The binder covers a largely helical surface of a site-specific DNA-methyltransferase (adenine-specific), where aromatic and aliphatic side chains lie among acidic ones. It is a nanobody of 126 residues, and all three of its CDR loops reach the target.

Target sequence: MANKYQITNQKQLREAFWQFCDECGIDYTGKKTKFNLDLNMTFNDWKDGLQKDGVISDKLCFRALLY

Starting nanobody: QVQLQESGGGLVAAGGSLRLSCAASGNSFSRYAYGWYRQAPGKERELVASIYLPNITDYADSVKGRFTISRDNAKNTVYLAMASLKPEDTAVYYCAAAEKTPKGGLKRRPSEYDYWGQGTQVTVSS

Predicted starting complex, target first:
Amino acid sequence: MANKYQITNQKQLREAFWQFCDECGIDYTGKKTKFNLDLNMTFNDWKDGLQKDGVISDKLCFRALLY
Amino acid sequence: QVQLQESGGGLVAAGGSLRLSCAASGNSFSRYAYGWYRQAPGKERELVASIYLPNITDYADSVKGRFTISRDNAKNTVYLAMASLKPEDTAVYYCAAAEKTPKGGLKRRPSEYDYWGQGTQVTVSS
Repeated sequence: MANKYQITNQKQLREAFWQFCDECGIDYTGKKTKFNLDLNMTFNDWKDGLQKDGVISDKLCFRALLY
Repeated sequence: QVQLQESGGGLVAAGGSLRLSCAASGNSFSRYAYGWYRQAPGKERELVASIYLPNITDYADSVKGRFTISRDNAKNTVYLAMASLKPEDTAVYYCAAAEKTPKGGLKRRPSEYDYWGQGTQVTVSS
């Protein structure tokens, strides 16, 4: 059964986000906590872009948390 | 600040295969999203495939299942593997790049790419 979304769960989404940060030079070392508001806002903006481009479902986008 | 050079084009019979390469010179290869576009005579430039992260890609419906975009960070190169080529695939193929941002997406219009190669001709004979 083919899945129409390229990322289908929160673990995959988090892994992709860390790779995006590594590739774009976004420093997240020492900031991996649920209280890092800037990084959480970046994640929310980033995943919203993926949802708009059809990479993740609306449901996954709504429920996903970085931590 | 990235320069792009395509290679690998040529004449191929229908049903054949080619692999295009896009060598990126400059710095920060991984900071860019890359796309392959094509333009046939008298037509507008159209998306063929794009790559945002190794596992986040997009394809035009006309090439799905036949073409594969990939990249090799160690070689600063983006590839387009083309199989089951048809005469309709005849075009100049262009590599394009735009910097990745949290709000910049996988799907981009040609005007949203900042850097373009000079193109490589692919001709598919019937």

Structures and binding outcomes alike are computed predictions, untested by experiment. Numbering runs sequentially along each chain, without an antibody scheme. Each design is made from, and compared with, the best one so far, called the template.

## Design 1: S30T and P102H

Note on S30T with P102H: predicted binding goes up. In CDR1, Thr30 lies against target Glu23 and hydrogen-bonds to its backbone, as serine does. In CDR3, His102 trades proline's packing on target Phe20 and Thr42 for a backbone-to-backbone hydrogen bond with target Trp46. Replacing proline frees a backbone NH, which may help, though neither mutation is isolated. Binder Arg108 also gains a hydrogen bond and salt bridge with target Asp53, while binder Lys103 and Lys107 lose packing. This design becomes the template.

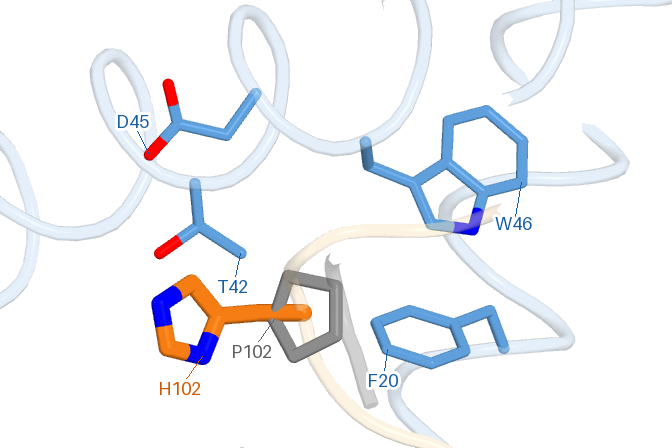
P102H beside target Phe20, Thr42, Asp45 and Trp46, with the old side chain gray, the new one orange and target residues blue. Here and below, any dashes link polar atoms that lie close in one sampled model; only those that persist from model to model count as bonds in the text.

## Design 2: G104A

The prediction is that G104A leaves binding unchanged. Gly104 in CDR3 only grazes target Trp46 and Gly49, and alanine makes no lasting contact. Nearby, binder His102, Lys103 and Lys107 gain packing while Leu106 and Arg108 lose contacts, perhaps an even exchange. The template stands.

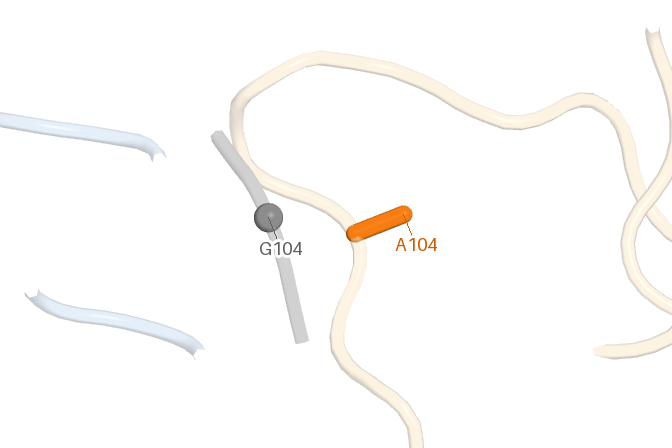
G104A, with the old binder laid onto the new pose and no target residue near enough to draw.

## Design 3: T30S and K100L

The T30S, K100L variant is predicted to be a far weaker binder than the template. Leu100 in CDR3 still touches target Cys24 but cannot form lysine's salt bridge to target Glu23. Binder Ser30 loses the hydrogen bond to that glutamate's backbone, and binder Arg108 releases target Asp53. Since serine makes that bond in the starting nanobody, the missing charge is the likelier cause. Neither mutation is kept.

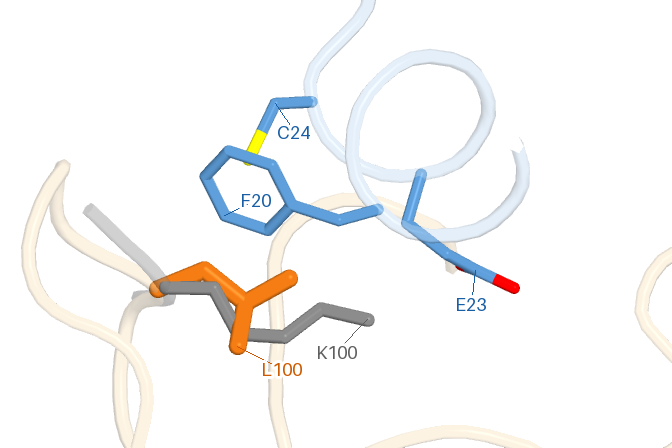
K100L beside target Phe20, Glu23 and Cys24.

## Design 4: R108K

For the R108K variant, we'd expect binding on par with the template's. Lysine at this CDR3 position gives up arginine's salt bridge and hydrogen bond with target Asp53. New packing, of binder His102 on target Phe20 and binder Lys107 on Asp53, may compensate, or the bridge may be worth little. Arg108 stays.

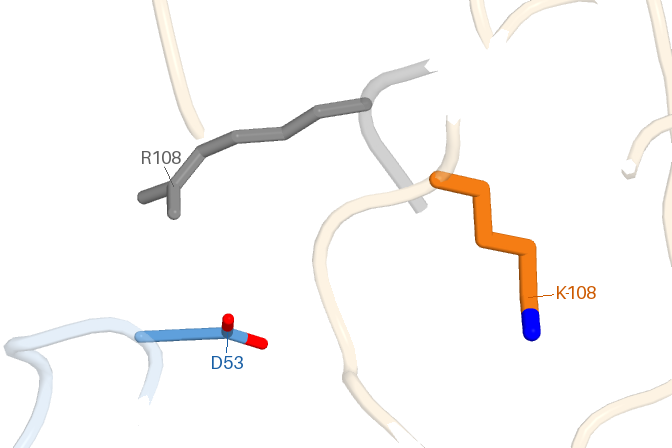
R108K beside target Asp53.

## Design 5: E99R

With E99R, modelled binding goes up. Neither side chain at this CDR3 position holds a steady contact with the target, so contacts do not explain the gain. A more positive loop may suit the acidic surface opposite. Arg99 joins the template.

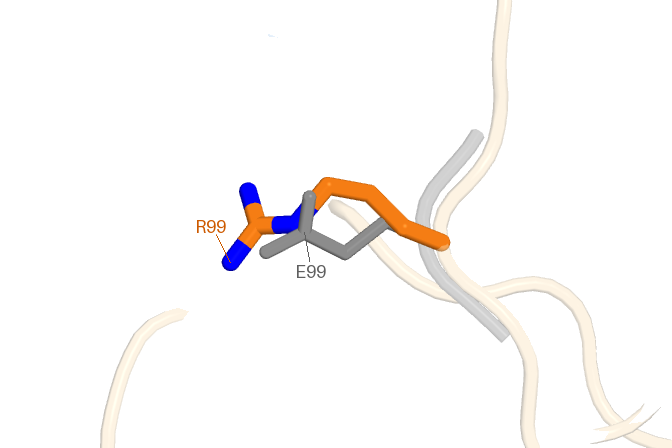
E99R, with no target residue near enough to draw.

## Design 6: T30Q and L53Y

The expectation is that T30Q with L53Y greatly weakens binding. Leu53 in CDR2 rests on target Ala16, Gln19, Phe20 and Glu23. Tyrosine keeps these contacts and adds hydrogen bonds to the helix backbone, but binder Tyr52 loses its bond to target Trp46, and binder Gln30 loses threonine's bond to Glu23. The larger ring may disturb its neighbour, though either mutation could be responsible. Both are discarded.

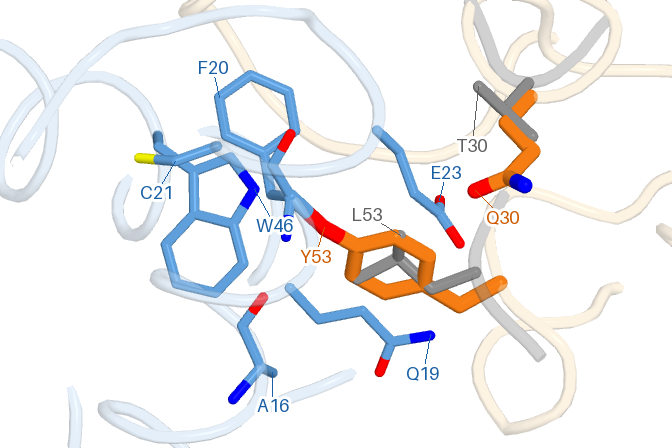
L53Y and T30Q with target Ala16, Gln19, Phe20, Cys21, Glu23 and Trp46.

## Design 7: R31K and P54S

The R31K, P54S variant is a weaker predicted binder than the template. Lys31 in CDR1 preserves arginine's charge and its contact with target Cys24. In CDR2, proline packs against target Gln19, which serine scarcely reaches. Losing that contact and proline's rigidity is a plausible cost. The template is unchanged.

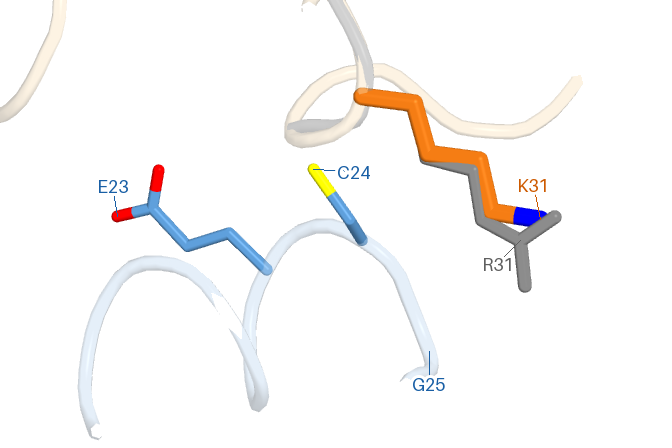
R31K beside target Glu23, Cys24 and Gly25.

## Design 8: Y52E and H102N

For Y52E with H102N, we'd expect weaker binding than the template's. Tyr52 in CDR2 lies against target Phe20 and Trp46 and hydrogen-bonds to the latter. Glutamate loses all of this and brings a like charge near target Glu23. Binder Asn102 meanwhile touches target Thr42 in place of Asp45 and Trp46. Both mutations thus withdraw contacts from the tryptophan, and neither is kept.

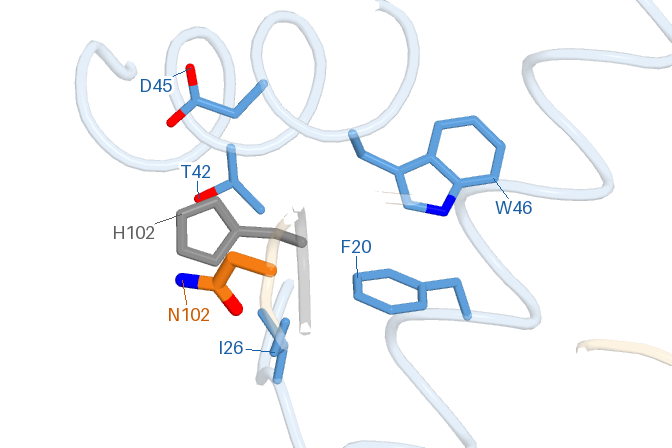
H102N beside target Phe20, Ile26, Thr42, Asp45 and Trp46.

## Design 9: Y52A and T101K

Note on Y52A with T101K: computed binding goes down. Binder residue 101 only brushes target Phe20, whether threonine or lysine, whereas binder Ala52 forfeits tyrosine's aromatic packing and hydrogen bond. Charged and neutral replacements now both accompany a loss, suggesting that the missing tyrosine is what matters. The template stands.

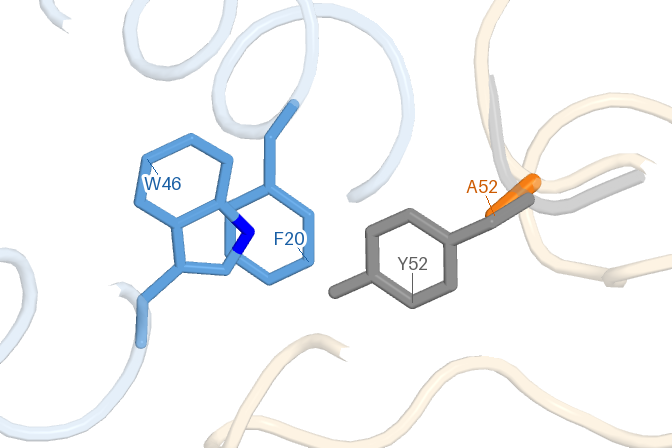
Y52A beside target Phe20 and Trp46.

## Design 10: T30F and N55G

The prediction is that T30F with N55G sharply weakens binding. Binder Phe30 still leans on target Glu23 but has no hydroxyl to bond with its backbone. Residue 55 in CDR2 hardly meets the target in either form, yet glycine may loosen the loop, since neighbouring Ile56 loses target Leu50. Both mutations are dropped.

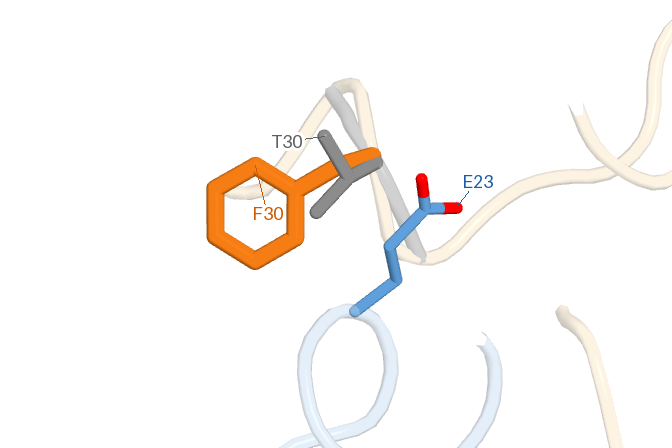
T30F beside target Glu23.

## Design 11: T57V and H102R

The T57V, H102R variant is no different from the template in predicted binding. Binder Val57 keeps the hydrogen bond to target Gln6, and binder Arg102 the one to target Trp46. Both bonds use the binder's backbone, which probably explains the tolerance. Arginine also exchanges packing on target Asp45 for a hydrogen bond to target Thr42. The template is retained.

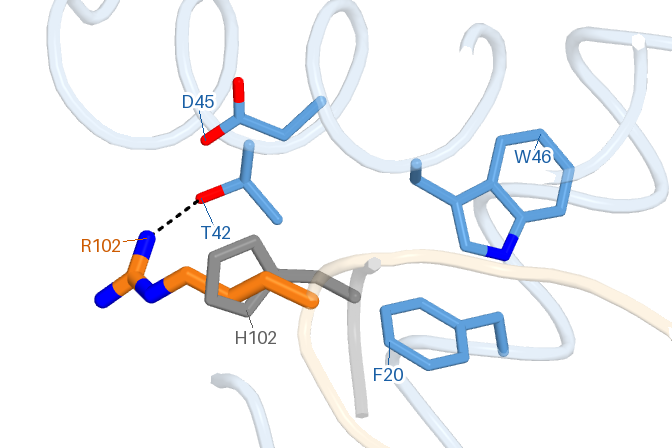
H102R beside target Phe20, Thr42, Asp45 and Trp46.

## Design 12: L53Q

For the L53Q variant, we'd expect weaker binding than the template's. Glutamine bonds to the backbone of target Ala16 but no longer packs against Phe20 or Glu23. Binder Tyr52, Pro54 and Ile56 also lose target Phe20, Gln19 and Leu50, respectively. The nonpolar leucine appears to seat the whole CDR2 loop, and it stays.

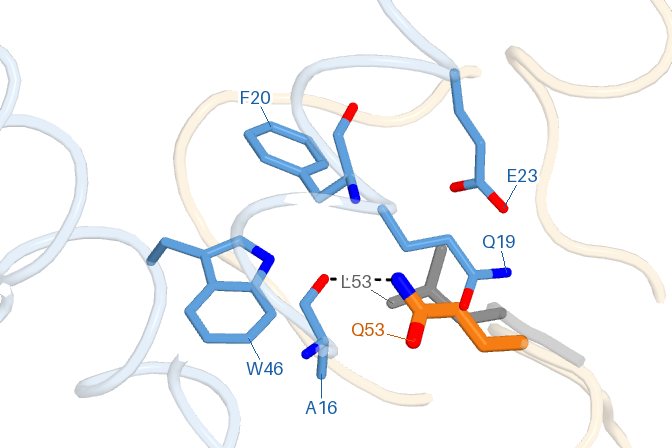
L53Q beside target Ala16, Gln19, Phe20, Glu23 and Trp46.

## Design 13: L53K and H102R

With L53K and H102R, predicted binding goes down steeply. The complex cannot be modelled reliably, so the new contacts are unknown. Because binder Arg102 is tolerated in design 11, suspicion falls on lysine, which puts a charge where leucine meets target Ala16 and Phe20. Neither mutation is kept.

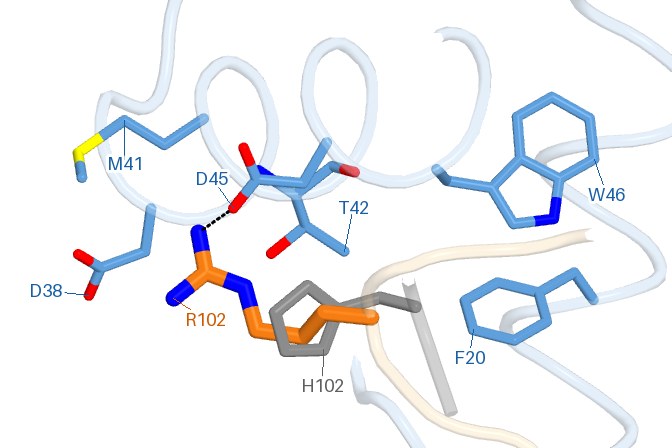
H102R with target Phe20, Asp38, Met41, Thr42, Asp45 and Trp46.

## Design 14: T30Y and I56L

The expectation is that T30Y with I56L weakens binding. Binder Tyr30 loses the hydrogen bond to target Glu23. In CDR2, Ile56 fits against the nonpolar cluster of target Ile7, Leu50 and Val55, whereas leucine, branched differently, meets target Gln6 and Ile7. Either loss could account for the result, and the template stands.

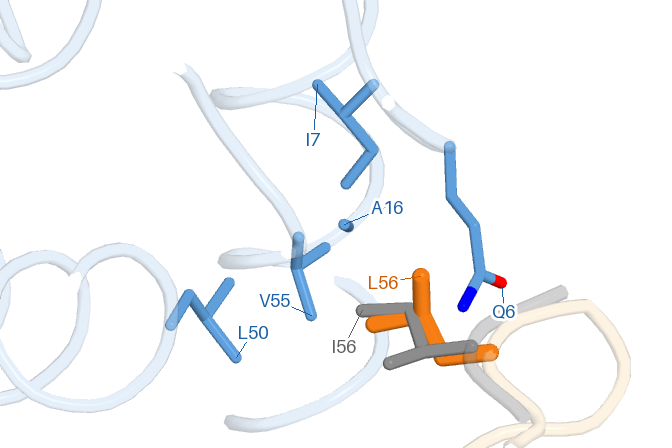
I56L beside target Gln6, Ile7, Ala16, Leu50 and Val55.

## Design 15: L53Y and K107L

The L53Y, K107L variant is computed to be a far weaker binder than the template. No trustworthy arrangement of the two proteins emerges. Lys107 in CDR3 has no stable contact to lose, while binder Tyr53 again accompanies a large drop, suggesting that the ring fits poorly against the target helix. Both mutations are discarded.

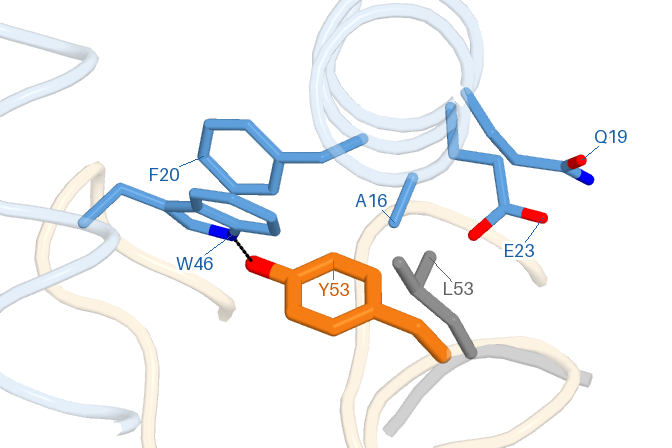
L53Y with target Ala16, Gln19, Phe20, Glu23 and Trp46.

## Design 16: I56F and H102F

For I56F with H102F, we'd expect much weaker binding than the template's. Binder Phe56 retains target Ile7 and Leu50 but exchanges Val55 for Ala16. Binder Phe102 keeps histidine's contacts and adds target Phe20. These contacts do not explain so large a fall, although a rigid ring may suit isoleucine's niche poorly. The template is unchanged.

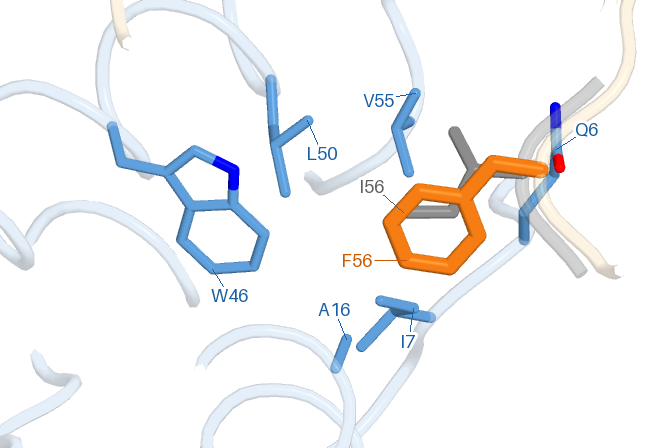
I56F beside target Gln6, Ile7, Ala16, Trp46, Leu50 and Val55.

## Design 17: H102N and K107H

Note on H102N with K107H: predicted binding goes up. Binder Asn102 gives up packing on target Asp45 but keeps the backbone bond to target Trp46, unlike in design 8, where binder Tyr52 is also replaced. Binder His107 grazes target Asp53, where lysine has no steady contact, and binder Arg31 gains a hydrogen bond to the backbone of target Cys24. That bond also appears in designs that do not improve, so the cause is uncertain. Both mutations enter the template.

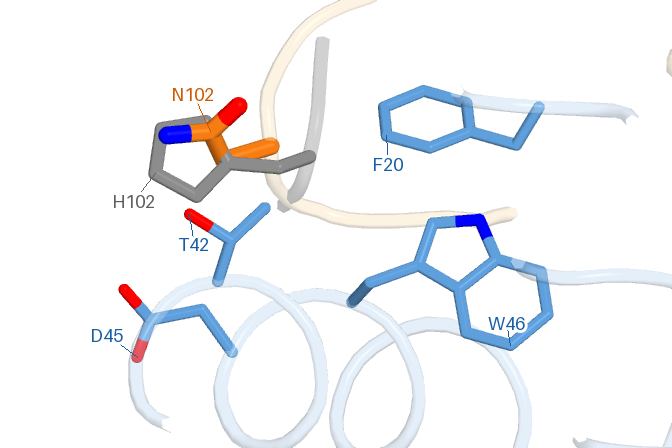
H102N beside target Phe20, Thr42, Asp45 and Trp46.

## Design 18: R31F and K103N

The prediction is that R31F with K103N weakens binding. Binder Phe31 lies against target Glu23 and Cys24 but cannot donate arginine's hydrogen bond. In CDR3, Asn103 removes a positive charge near target Lys52 and only skims target Asp45 and Trp46. Any relief of repulsion seems too small to offset the losses. Neither mutation is kept.

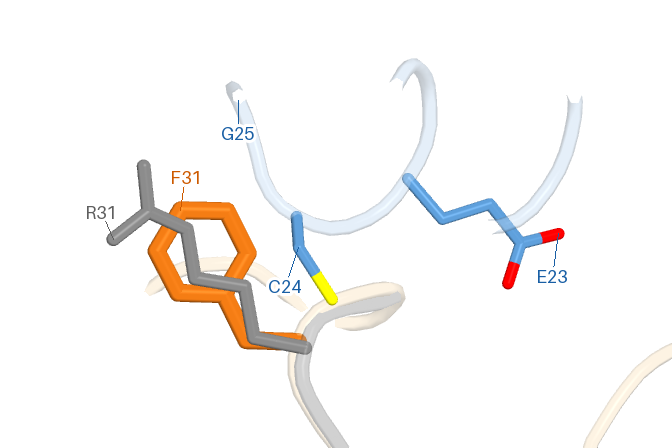
R31F beside target Glu23, Cys24 and Gly25.

## Design 19: R31Y and R108K

The R31Y, R108K variant is a weaker predicted binder than the template. Binder Tyr31, like phenylalanine, gains packing on target Glu23 and loses the hydrogen bond to Cys24. Binder Lys108 preserves the bond to the backbone of target Asp53, and R108K alone is neutral in design 4, which points to position 31. The template stands.

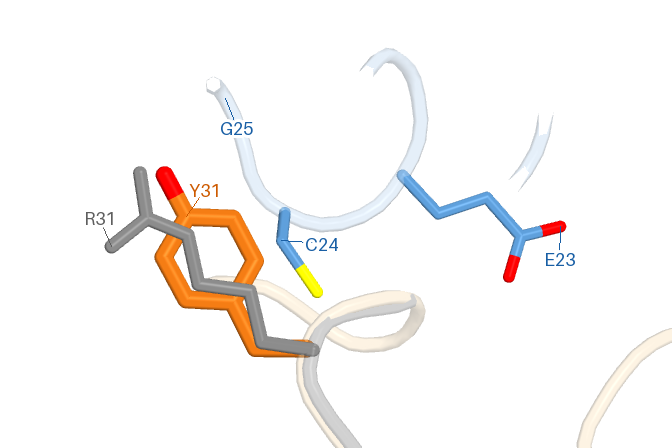
R31Y beside target Glu23, Cys24 and Gly25.

## The resulting interface

Design 17 is the best overall. It carries S30T, E99R, P102N and K107H, has a confidently modelled interface, and is predicted to bind far better than the starting nanobody.

Final nanobody: QVQLQESGGGLVAAGGSLRLSCAASGNSFTRYAYGWYRQAPGKERELVASIYLPNITDYADSVKGRFTISRDNAKNTVYLAMASLKPEDTAVYYCAAARKTNKGGLHRRPSEYDYWGQGTQVTVSS

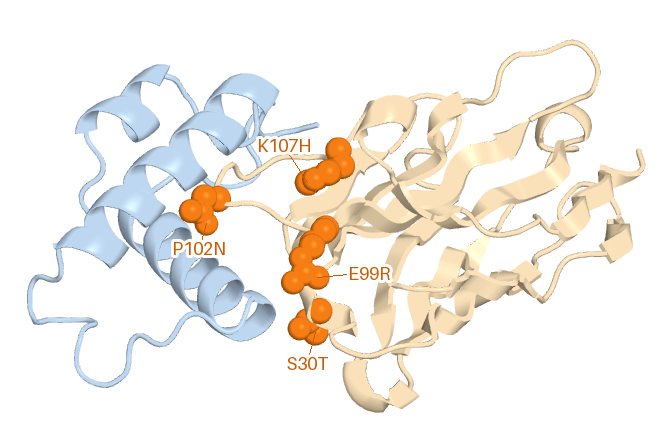
The whole final complex, target pale blue and binder pale orange, with side chains that differ from the start as orange spheres.

The predictions favor a closely fitted, largely nonpolar CDR2: Tyr52 against target Phe20 and Trp46, Leu53 and Pro54 on the target helix around Gln19, and Ile56 among target Ile7, Leu50 and Val55. Around target Glu23 and Cys24, they favor a small hydroxyl side chain at binder position 30, arginine at 31, and salt bridges from binder Lys100 and the unvaried framework Arg71. Many of these preferences are inferred from paired mutations.

The rest of CDR3 holds target Trp46 and Asp53 largely through backbone hydrogen bonds and appears more permissive. There the predictions favor arginine over glutamate at 99, and Asn102 together with His107. They disfavor removing the binder's Tyr52 or the charge at 100, placing polar, charged or aromatic residues at 53, reshaping 56, and putting aromatic rings at 30 or 31, even when the replacement makes new contacts.